The target is an ACT domain-containing protein from Archaea.

Target sequence: MGMVESYRATIEWVGPAKLGTILLSAASRPGCSANLIETGGEVRLIVTIEDESIQSLRDTVDDLMVALADIEENDQ

Starting nanobody, numbered sequentially rather than by an antibody scheme: QLQLVESGGGLVQAGGSLRLSCTASGSMGTAGWFRQGPGKEREFVAVISRSGSMTYYVDSVKGRFTISRDNAKNTLYLQMNSLKSEDTAVYYCAAREPGSREWDYWGKGTRVTVSS

Predicted structure:
Amino acid sequence: MGMVESYRATIEWVGPAKLGTILLSAASRPGCSANLIETGGEVRLIVTIEDESIQSLRDTVDDLMVALADIEENDQ
Amino acid sequence: QLQLVESGGGLVQAGGSLRLSCTASGSMGTAGWFRQGPGKEREFVAVISRSGSMTYYVDSVKGRFTISRDNAKNTLYLQMNSLKSEDTAVYYCAAREPGSREWDYWGKGTRVTVSS
Repeated sequence: MGMVESYRATIEWVGPAKLGTILLSAASRPGCSANLIETGGEVRLIVTIEDESIQSLRDTVDDLMVALADIEENDQ
Repeated sequence: QLQLVESGGGLVQAGGSLRLSCTASGSMGTAGWFRQGPGKEREFVAVISRSGSMTYYVDSVKGRFTISRDNAKNTLYLQMNSLKSEDTAVYYCAAREPGSREWDYWGKGTRVTVSS
């Protein structure tokens, strides 16, 4: 009997569709599930991370937040 | 040196609501709420990017807690609804300098106790 550990985190971002597509690509990593949803002229990016370790989950979320924030700040 | 001061903690019955505030002495980069329950390690609860466009919640609070910020007031908020006994903890405000990869600044915490 295989059980997925109960540690899960979700990152949400809302913004322009062009940037959303770039962020979706960057968030497409092992252990992460990413989706874009169109909402009223913007898109919502939802990234779900699952991990067997709460510390590992925290590290992954921190890394993603930094990476995605860097992309957002450099978008021109 | 950025200083962070939390407020809004207290005693509340299960199913109730509380709103935590964290006022910073200056601008914050990525900011968030962490908590430490009795006998447990500190864990993240919710994080919000500098612009407010990106948010993150641990699943145990998603749908019940809402993180927000007001950059004009250098203030971070956590709206906590449908509180459960397992939410009992000291809640800490934390922030990064813009561009930092470290949680550089921490408040002293505000205690939240959820009773049945």

All structures, and all verdicts on whether binding rises, falls or holds, are computed rather than measured.

## Step 1: M54H/T55K

Binder Met54 and Thr55 lie in CDR2, the second binding loop. Their contacts are unknown, since the starting design cannot be placed reliably on the target. Is M54H/T55K likely to gain or lose affinity?

Result: It is predicted to lose affinity. Its placement is also uncertain, so contacts cannot explain the loss.

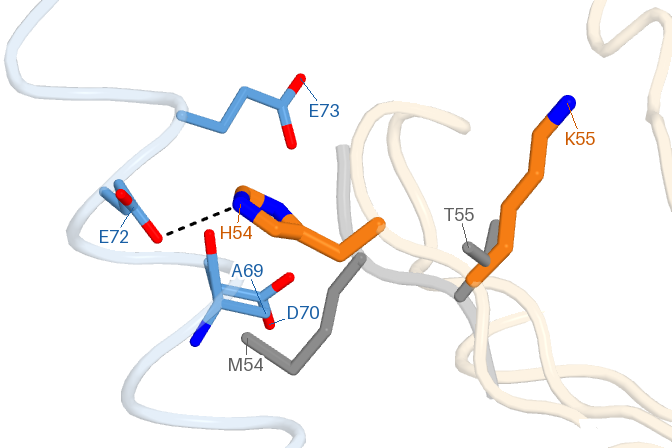
M54H/T55K near target Ala69, Asp70, Glu72 and Glu73, with the old binder overlaid on the new pose (old side chains gray, new orange, target blue). Dashes in these pictures mark polar contacts in a single prediction; the text goes by what most predictions agree on, which may be fewer bonds.

## Step 2: M54F

What would you expect M54F, which replaces flexible methionine with an aromatic ring, to do to binding?

Result: Probably nothing, the prediction says. Phe54 is modelled against target Trp13, Leu23, Met65, Leu68, Ala69 and Glu72, a largely hydrophobic pocket, yet this brings no clear gain.

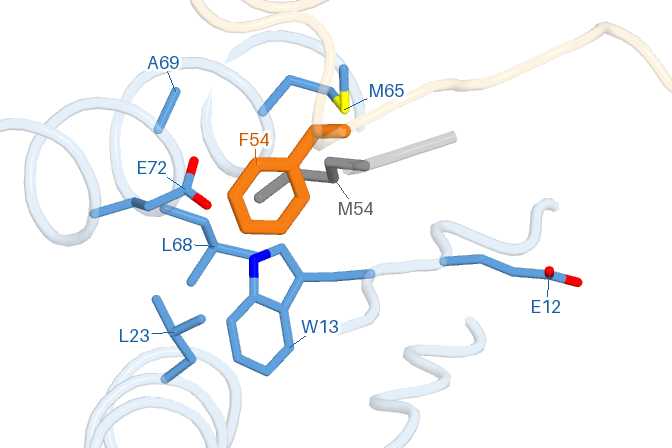
M54F with target Glu12, Trp13, Leu23, Met65, Leu68, Ala69 and Glu72.

## Step 3: W103K

Binder Trp103, in CDR3, has no known partner in the starting design. Is the W103K variant a stronger binder?

Result: No, it is predicted to be weaker. The large ring may matter, but there is no dependable structure to show why.

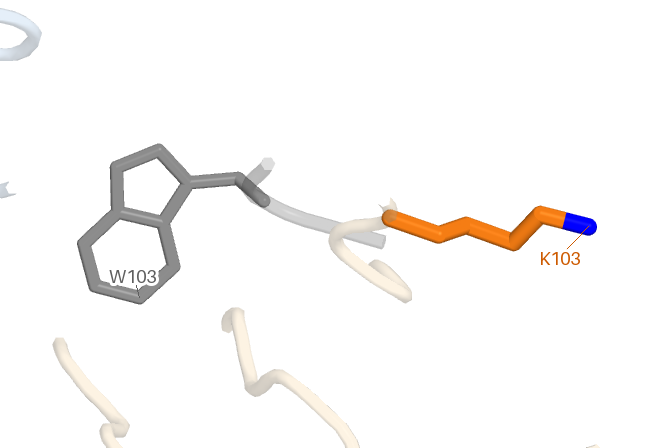
W103K, with the old binder overlaid on the new pose and no target residue close enough to draw.

## Step 4: T55K

Is T55K alone, adding a positive charge to CDR2, likely to gain or lose affinity?

Result: Likely neither; predicted affinity holds. Lys55 forms a backbone-to-backbone hydrogen bond with target Glu12, which needs no particular side chain. This tolerance suggests that His54 was the trouble in step 1.

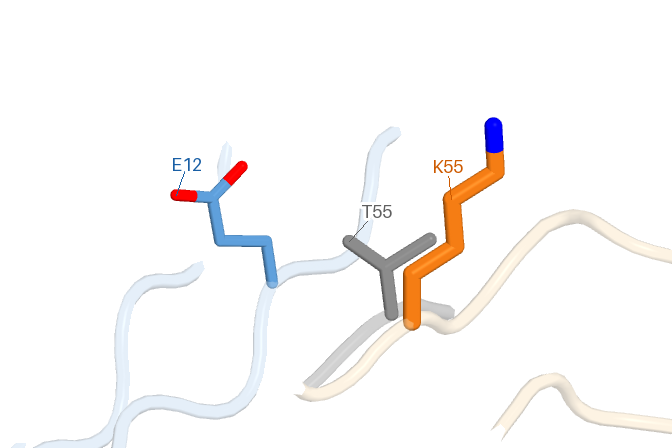
T55K beside target Glu12.

## Step 5: R101Y

Binder Arg101 sits in CDR3, its contacts unresolved. What should R101Y do to binding, if anything?

Result: No real change is predicted. Trading the charge for a ring leaves the binder's placement uncertain.

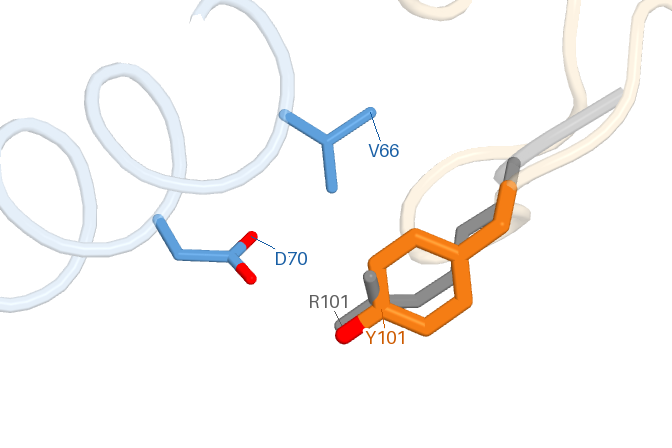
R101Y near target Val66 and Asp70.

## Step 6: M28I

Binder Met28, in CDR1, likewise has no established contacts. Does M28I make a stronger binder?

Result: No, it is expected to bind about as well. Ile28 makes no lasting contact with the target, which probably explains the indifference.

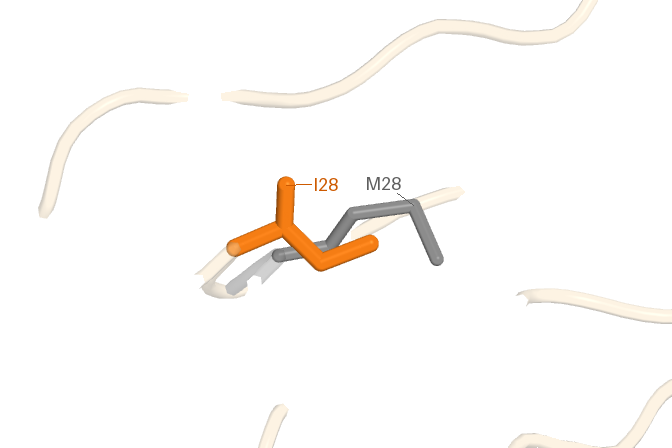
M28I, with no target residue close enough to draw.

## Step 7: S53T

S53T adds a methyl group to binder Ser53 in CDR2, whose starting contacts are unknown. Is affinity likely to rise or fall?

Result: Likely neither, as computed. Thr53 hydrogen-bonds to target Glu72 and pairs backbones with target Val14, both of which serine could plausibly do too.

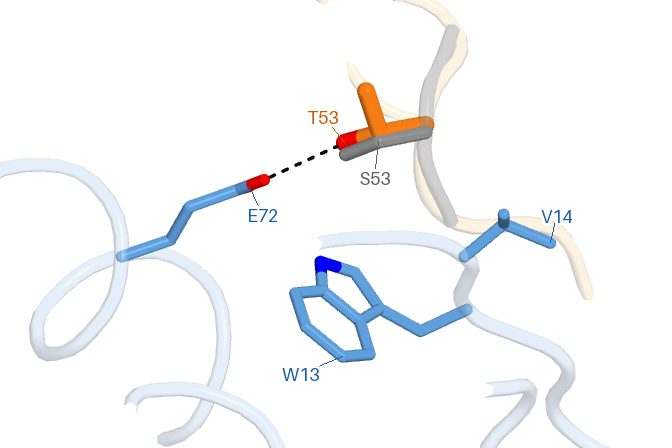
S53T with target Trp13, Val14 and Glu72.

## Step 8: R101Q

What would you expect from R101Q, which leaves this CDR3 position polar but uncharged?

Result: Probably nothing; modelled binding is similar. As with tyrosine, no trustworthy arrangement emerges to interpret.

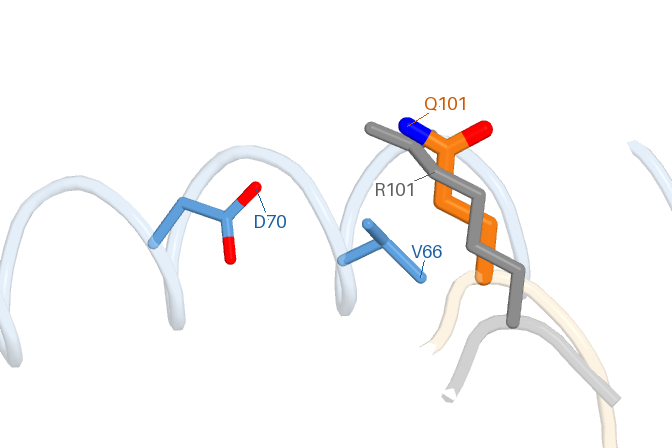
R101Q near target Val66 and Asp70.

## Step 9: M54Q

M54Q replaces binder Met54 with a polar residue of similar length. Is this variant a stronger binder?

Result: No, it is predicted to be weaker. Its contacts are unresolved, but phenylalanine's tolerance in step 2 suggests that this position prefers nonpolar side chains.

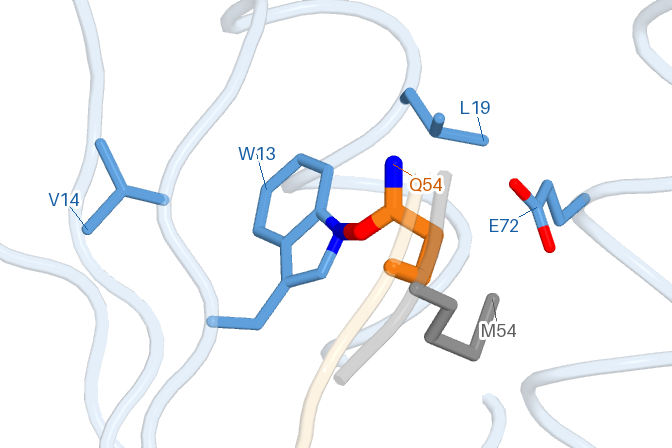
M54Q near target Trp13, Val14, Leu19 and Glu72, with the old binder overlaid on the new pose.

## Step 10: S49R/S53T

Binder Ser49, like Ser53, is a CDR2 serine with unknown starting contacts. Is S49R/S53T likely to gain or lose affinity?

Result: A loss is predicted. S53T alone was neutral, so bulky, charged Arg49 is the likelier cause, though no reliable structure confirms it. The starting design remains the best design so far.

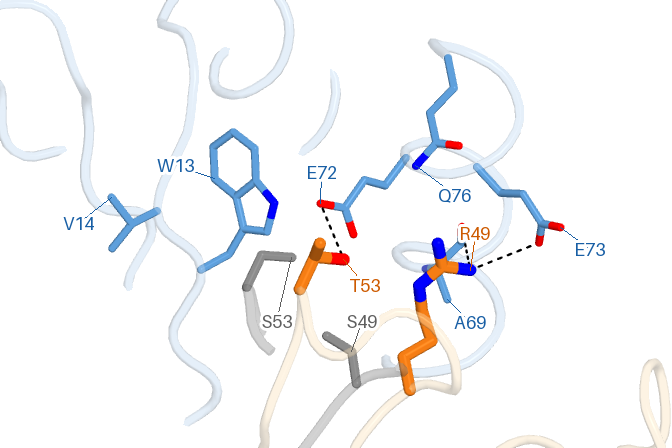
S49R/S53T with target Trp13, Val14, Ala69, Glu72, Glu73 and Gln76.

## Step 11: Y56V

Binder Tyr56, at the end of CDR2, has no assignable contacts in the starting design. What would you expect Y56V to do to binding?

Result: Strengthen it greatly, by prediction. The binder now has a well-defined placement, with Val56 against Ile11 on a target strand and Val61 and Met65 on a target helix. A compact, branched side chain probably fits between strand and helix better than tyrosine does. This becomes the best design so far.

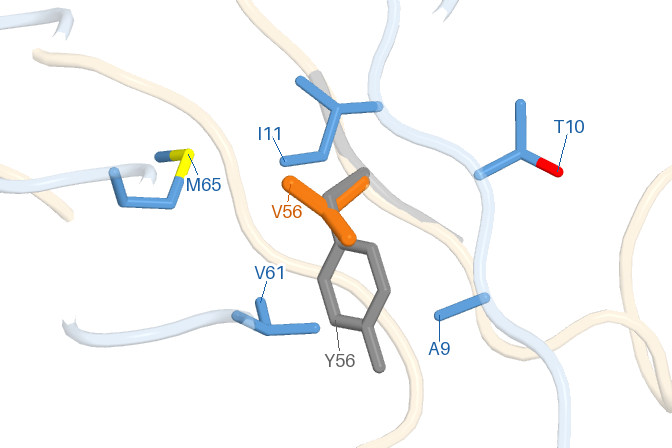
Y56V with target Ala9, Thr10, Ile11, Val61 and Met65.

## Step 12: T30L

Binder Thr30, in CDR1, only grazes target Met65. Is the T30L variant a stronger binder?

Result: No, it is predicted to bind about as well. Leu30 rests against target Met65 and Val66, but the added contact apparently contributes little. Thr30 stays.

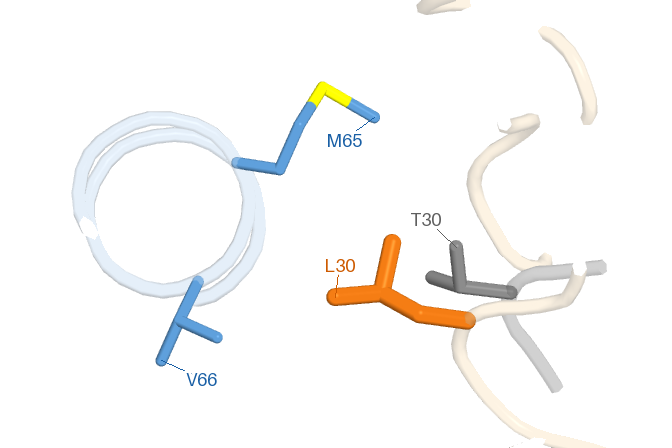
T30L beside target Met65 and Val66.

## Step 13: R50G

Binder Arg50, in CDR2, forms a salt bridge with target Glu73. Is R50G likely to gain or lose affinity?

Result: Likely neither; computed affinity holds. Gly50 has no stable target contact, so the bridge seems dispensable, perhaps because water competes for both charges. The swap is not kept.

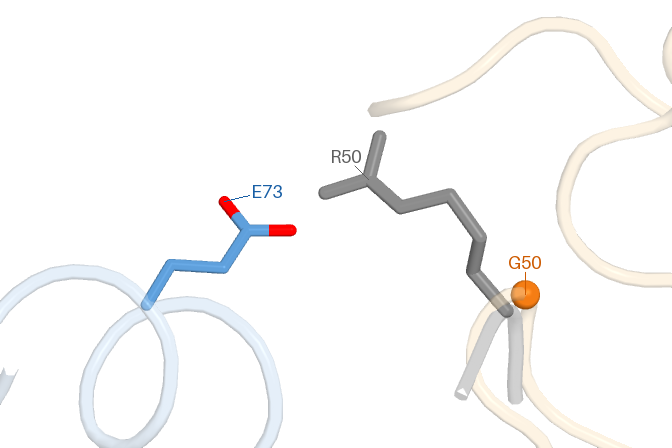
R50G near target Glu73.

## Step 14: M54Y

Binder Met54 now nestles among target Ile11, Trp13, Met65 and Leu68. What should M54Y do to binding?

Result: Weaken it sharply, according to the prediction. Tyr54 still touches Trp13 and Met65 and hydrogen-bonds to the Met65 backbone, but loses Ile11 and Leu68. Accommodating its polar hydroxyl probably keeps the ring from seating in the hydrophobic pocket. The swap is dropped.

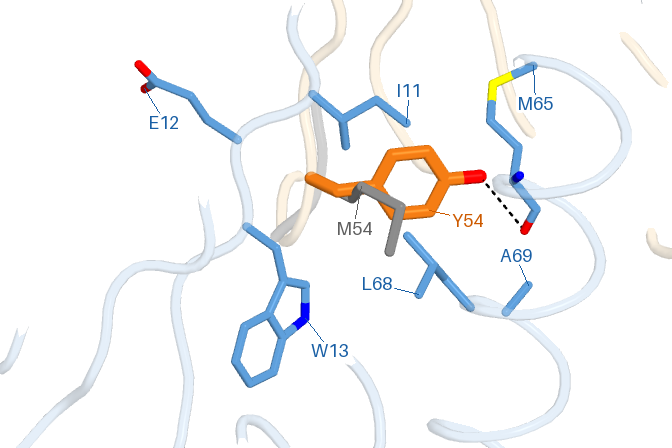
M54Y with target Ile11, Glu12, Trp13, Met65, Leu68 and Ala69.

## Step 15: M54F/P98R

Binder Met54 occupies that same pocket, while Pro98 in CDR3 has no consistent target contact. Is M54F/P98R a stronger binder?

Result: Yes, it is predicted to be stronger, and both swaps carry forward. Phe54 contacts target Trp13, Leu23, Met65, Leu68 and Glu72, while Arg98 finds no steady partner. Elsewhere, binder Arg96 gains packing against target Asp62, and binder Ser53 loses its backbone bond to target Val14.

A better-filled pocket is a plausible reason, but neither swap can take sole credit: M54F alone was neutral when Tyr56 was present, and P98R is untested alone.

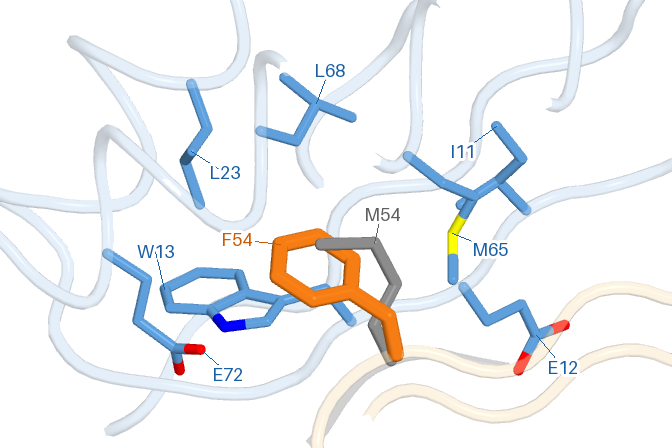
M54F with target Ile11, Glu12, Trp13, Leu23, Met65, Leu68 and Glu72.

## Step 16: R101T

Binder Arg101 forms a salt bridge with target Asp63 and leans on target Val66. Is R101T likely to gain or lose affinity?

Result: Likely neither; modelled affinity holds. Thr101 only brushes target Asp62 and Val66, but binder Arg98 gains a salt bridge with target Glu73, which may compensate. Arg101 stays.

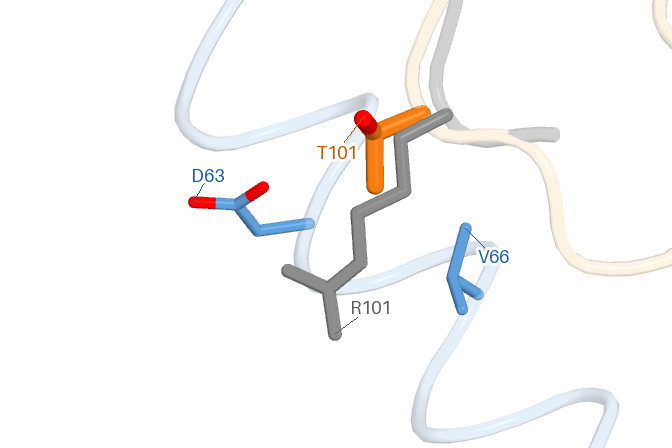
R101T near target Asp63 and Val66.

## Step 17: R96Q

Binder Arg96, in CDR3, lies against target Asp62 and forms a salt bridge with it. What would you expect R96Q to do to binding?

Result: It is predicted to strengthen it, and the swap is kept. Gln96 makes only slight contact with Asp62, so the contacts do not explain the gain. Possibly, confining the long, charged arginine cost more than its bridge returned.

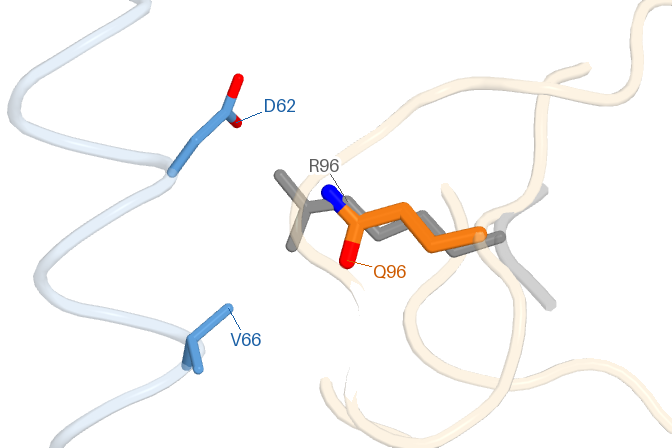
R96Q near target Asp62 and Val66.

## Step 18: F54M/V56Y

Binder Phe54 fills the pocket around target Trp13, and binder Val56 touches target Ile11, Val61 and Met65. Does F54M/V56Y, restoring both starting residues, make a stronger binder?

Result: No, it is predicted to be far weaker and is discarded. Met54 resumes its earlier contacts, and binder Ser53 regains its bond to target Val14. Tyr56 touches target Ala9, Ile11 and Val61 but not Met65. In the binder's framework, Phe34 loses target Arg58, and Phe44 loses target Ala9 and Leu57.

Tyrosine may wedge the framework away from the target. That agrees with step 11, although this double swap cannot separate the two effects.

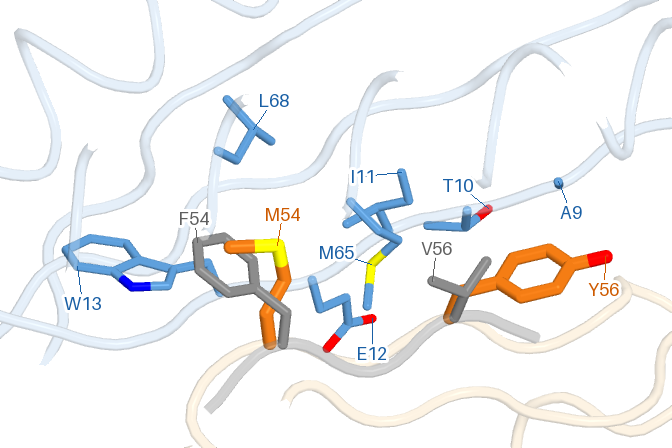
F54M/V56Y with target Ala9, Thr10, Ile11, Glu12, Trp13, Met65 and Leu68.

## What the target wants

The best design overall comes from step 17. It carries M54F/Y56V/R96Q/P98R and is predicted to bind far better than the start, with a confidently modelled interface.

Final sequence: QLQLVESGGGLVQAGGSLRLSCTASGSMGTAGWFRQGPGKEREFVAVISRSGSFTVYVDSVKGRFTISRDNAKNTLYLQMNSLKSEDTAVYYCAAQERGSREWDYWGKGTRVTVSS

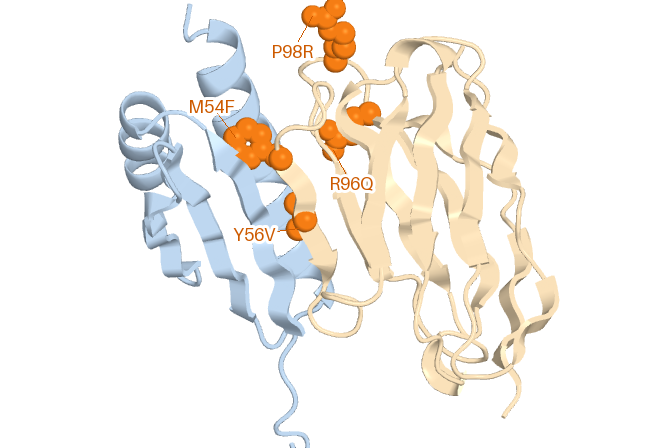
The final complex, with the target pale blue, the binder pale orange and the M54F/Y56V/R96Q/P98R side chains as orange spheres.

The predictions favor a binder that pairs with the target's strand and covers the hydrophobic surface between that strand and the neighboring helix. Binder Thr55, Tyr57 and Asp59 make backbone hydrogen bonds with target Glu12, Thr10 and Arg8, respectively. Binder Phe34 and Phe44 both meet target Arg58, and Phe44 also covers target Ala9 and Leu57.

The clearest preference is for compact, hydrophobic valine at binder position 56, facing target Ile11, Val61 and Met65. Position 54 favors a nonpolar side chain, phenylalanine or methionine, in the pocket lined by target Trp13, Met65 and Leu68. Near target Asp62, glutamine is favored over arginine at binder position 96, and tryptophan, which hydrogen-bonds to that aspartate, over lysine at 103.

Salt bridges join binder Arg50, Asp59, Lys62 and Arg101 to target Glu73, Arg8, Glu12 and Asp63, respectively, though either binder arginine can be replaced with little predicted effect. The predictions argue against bulky tyrosine at 56, against tyrosine, glutamine and probably histidine at 54, and probably against arginine at 49.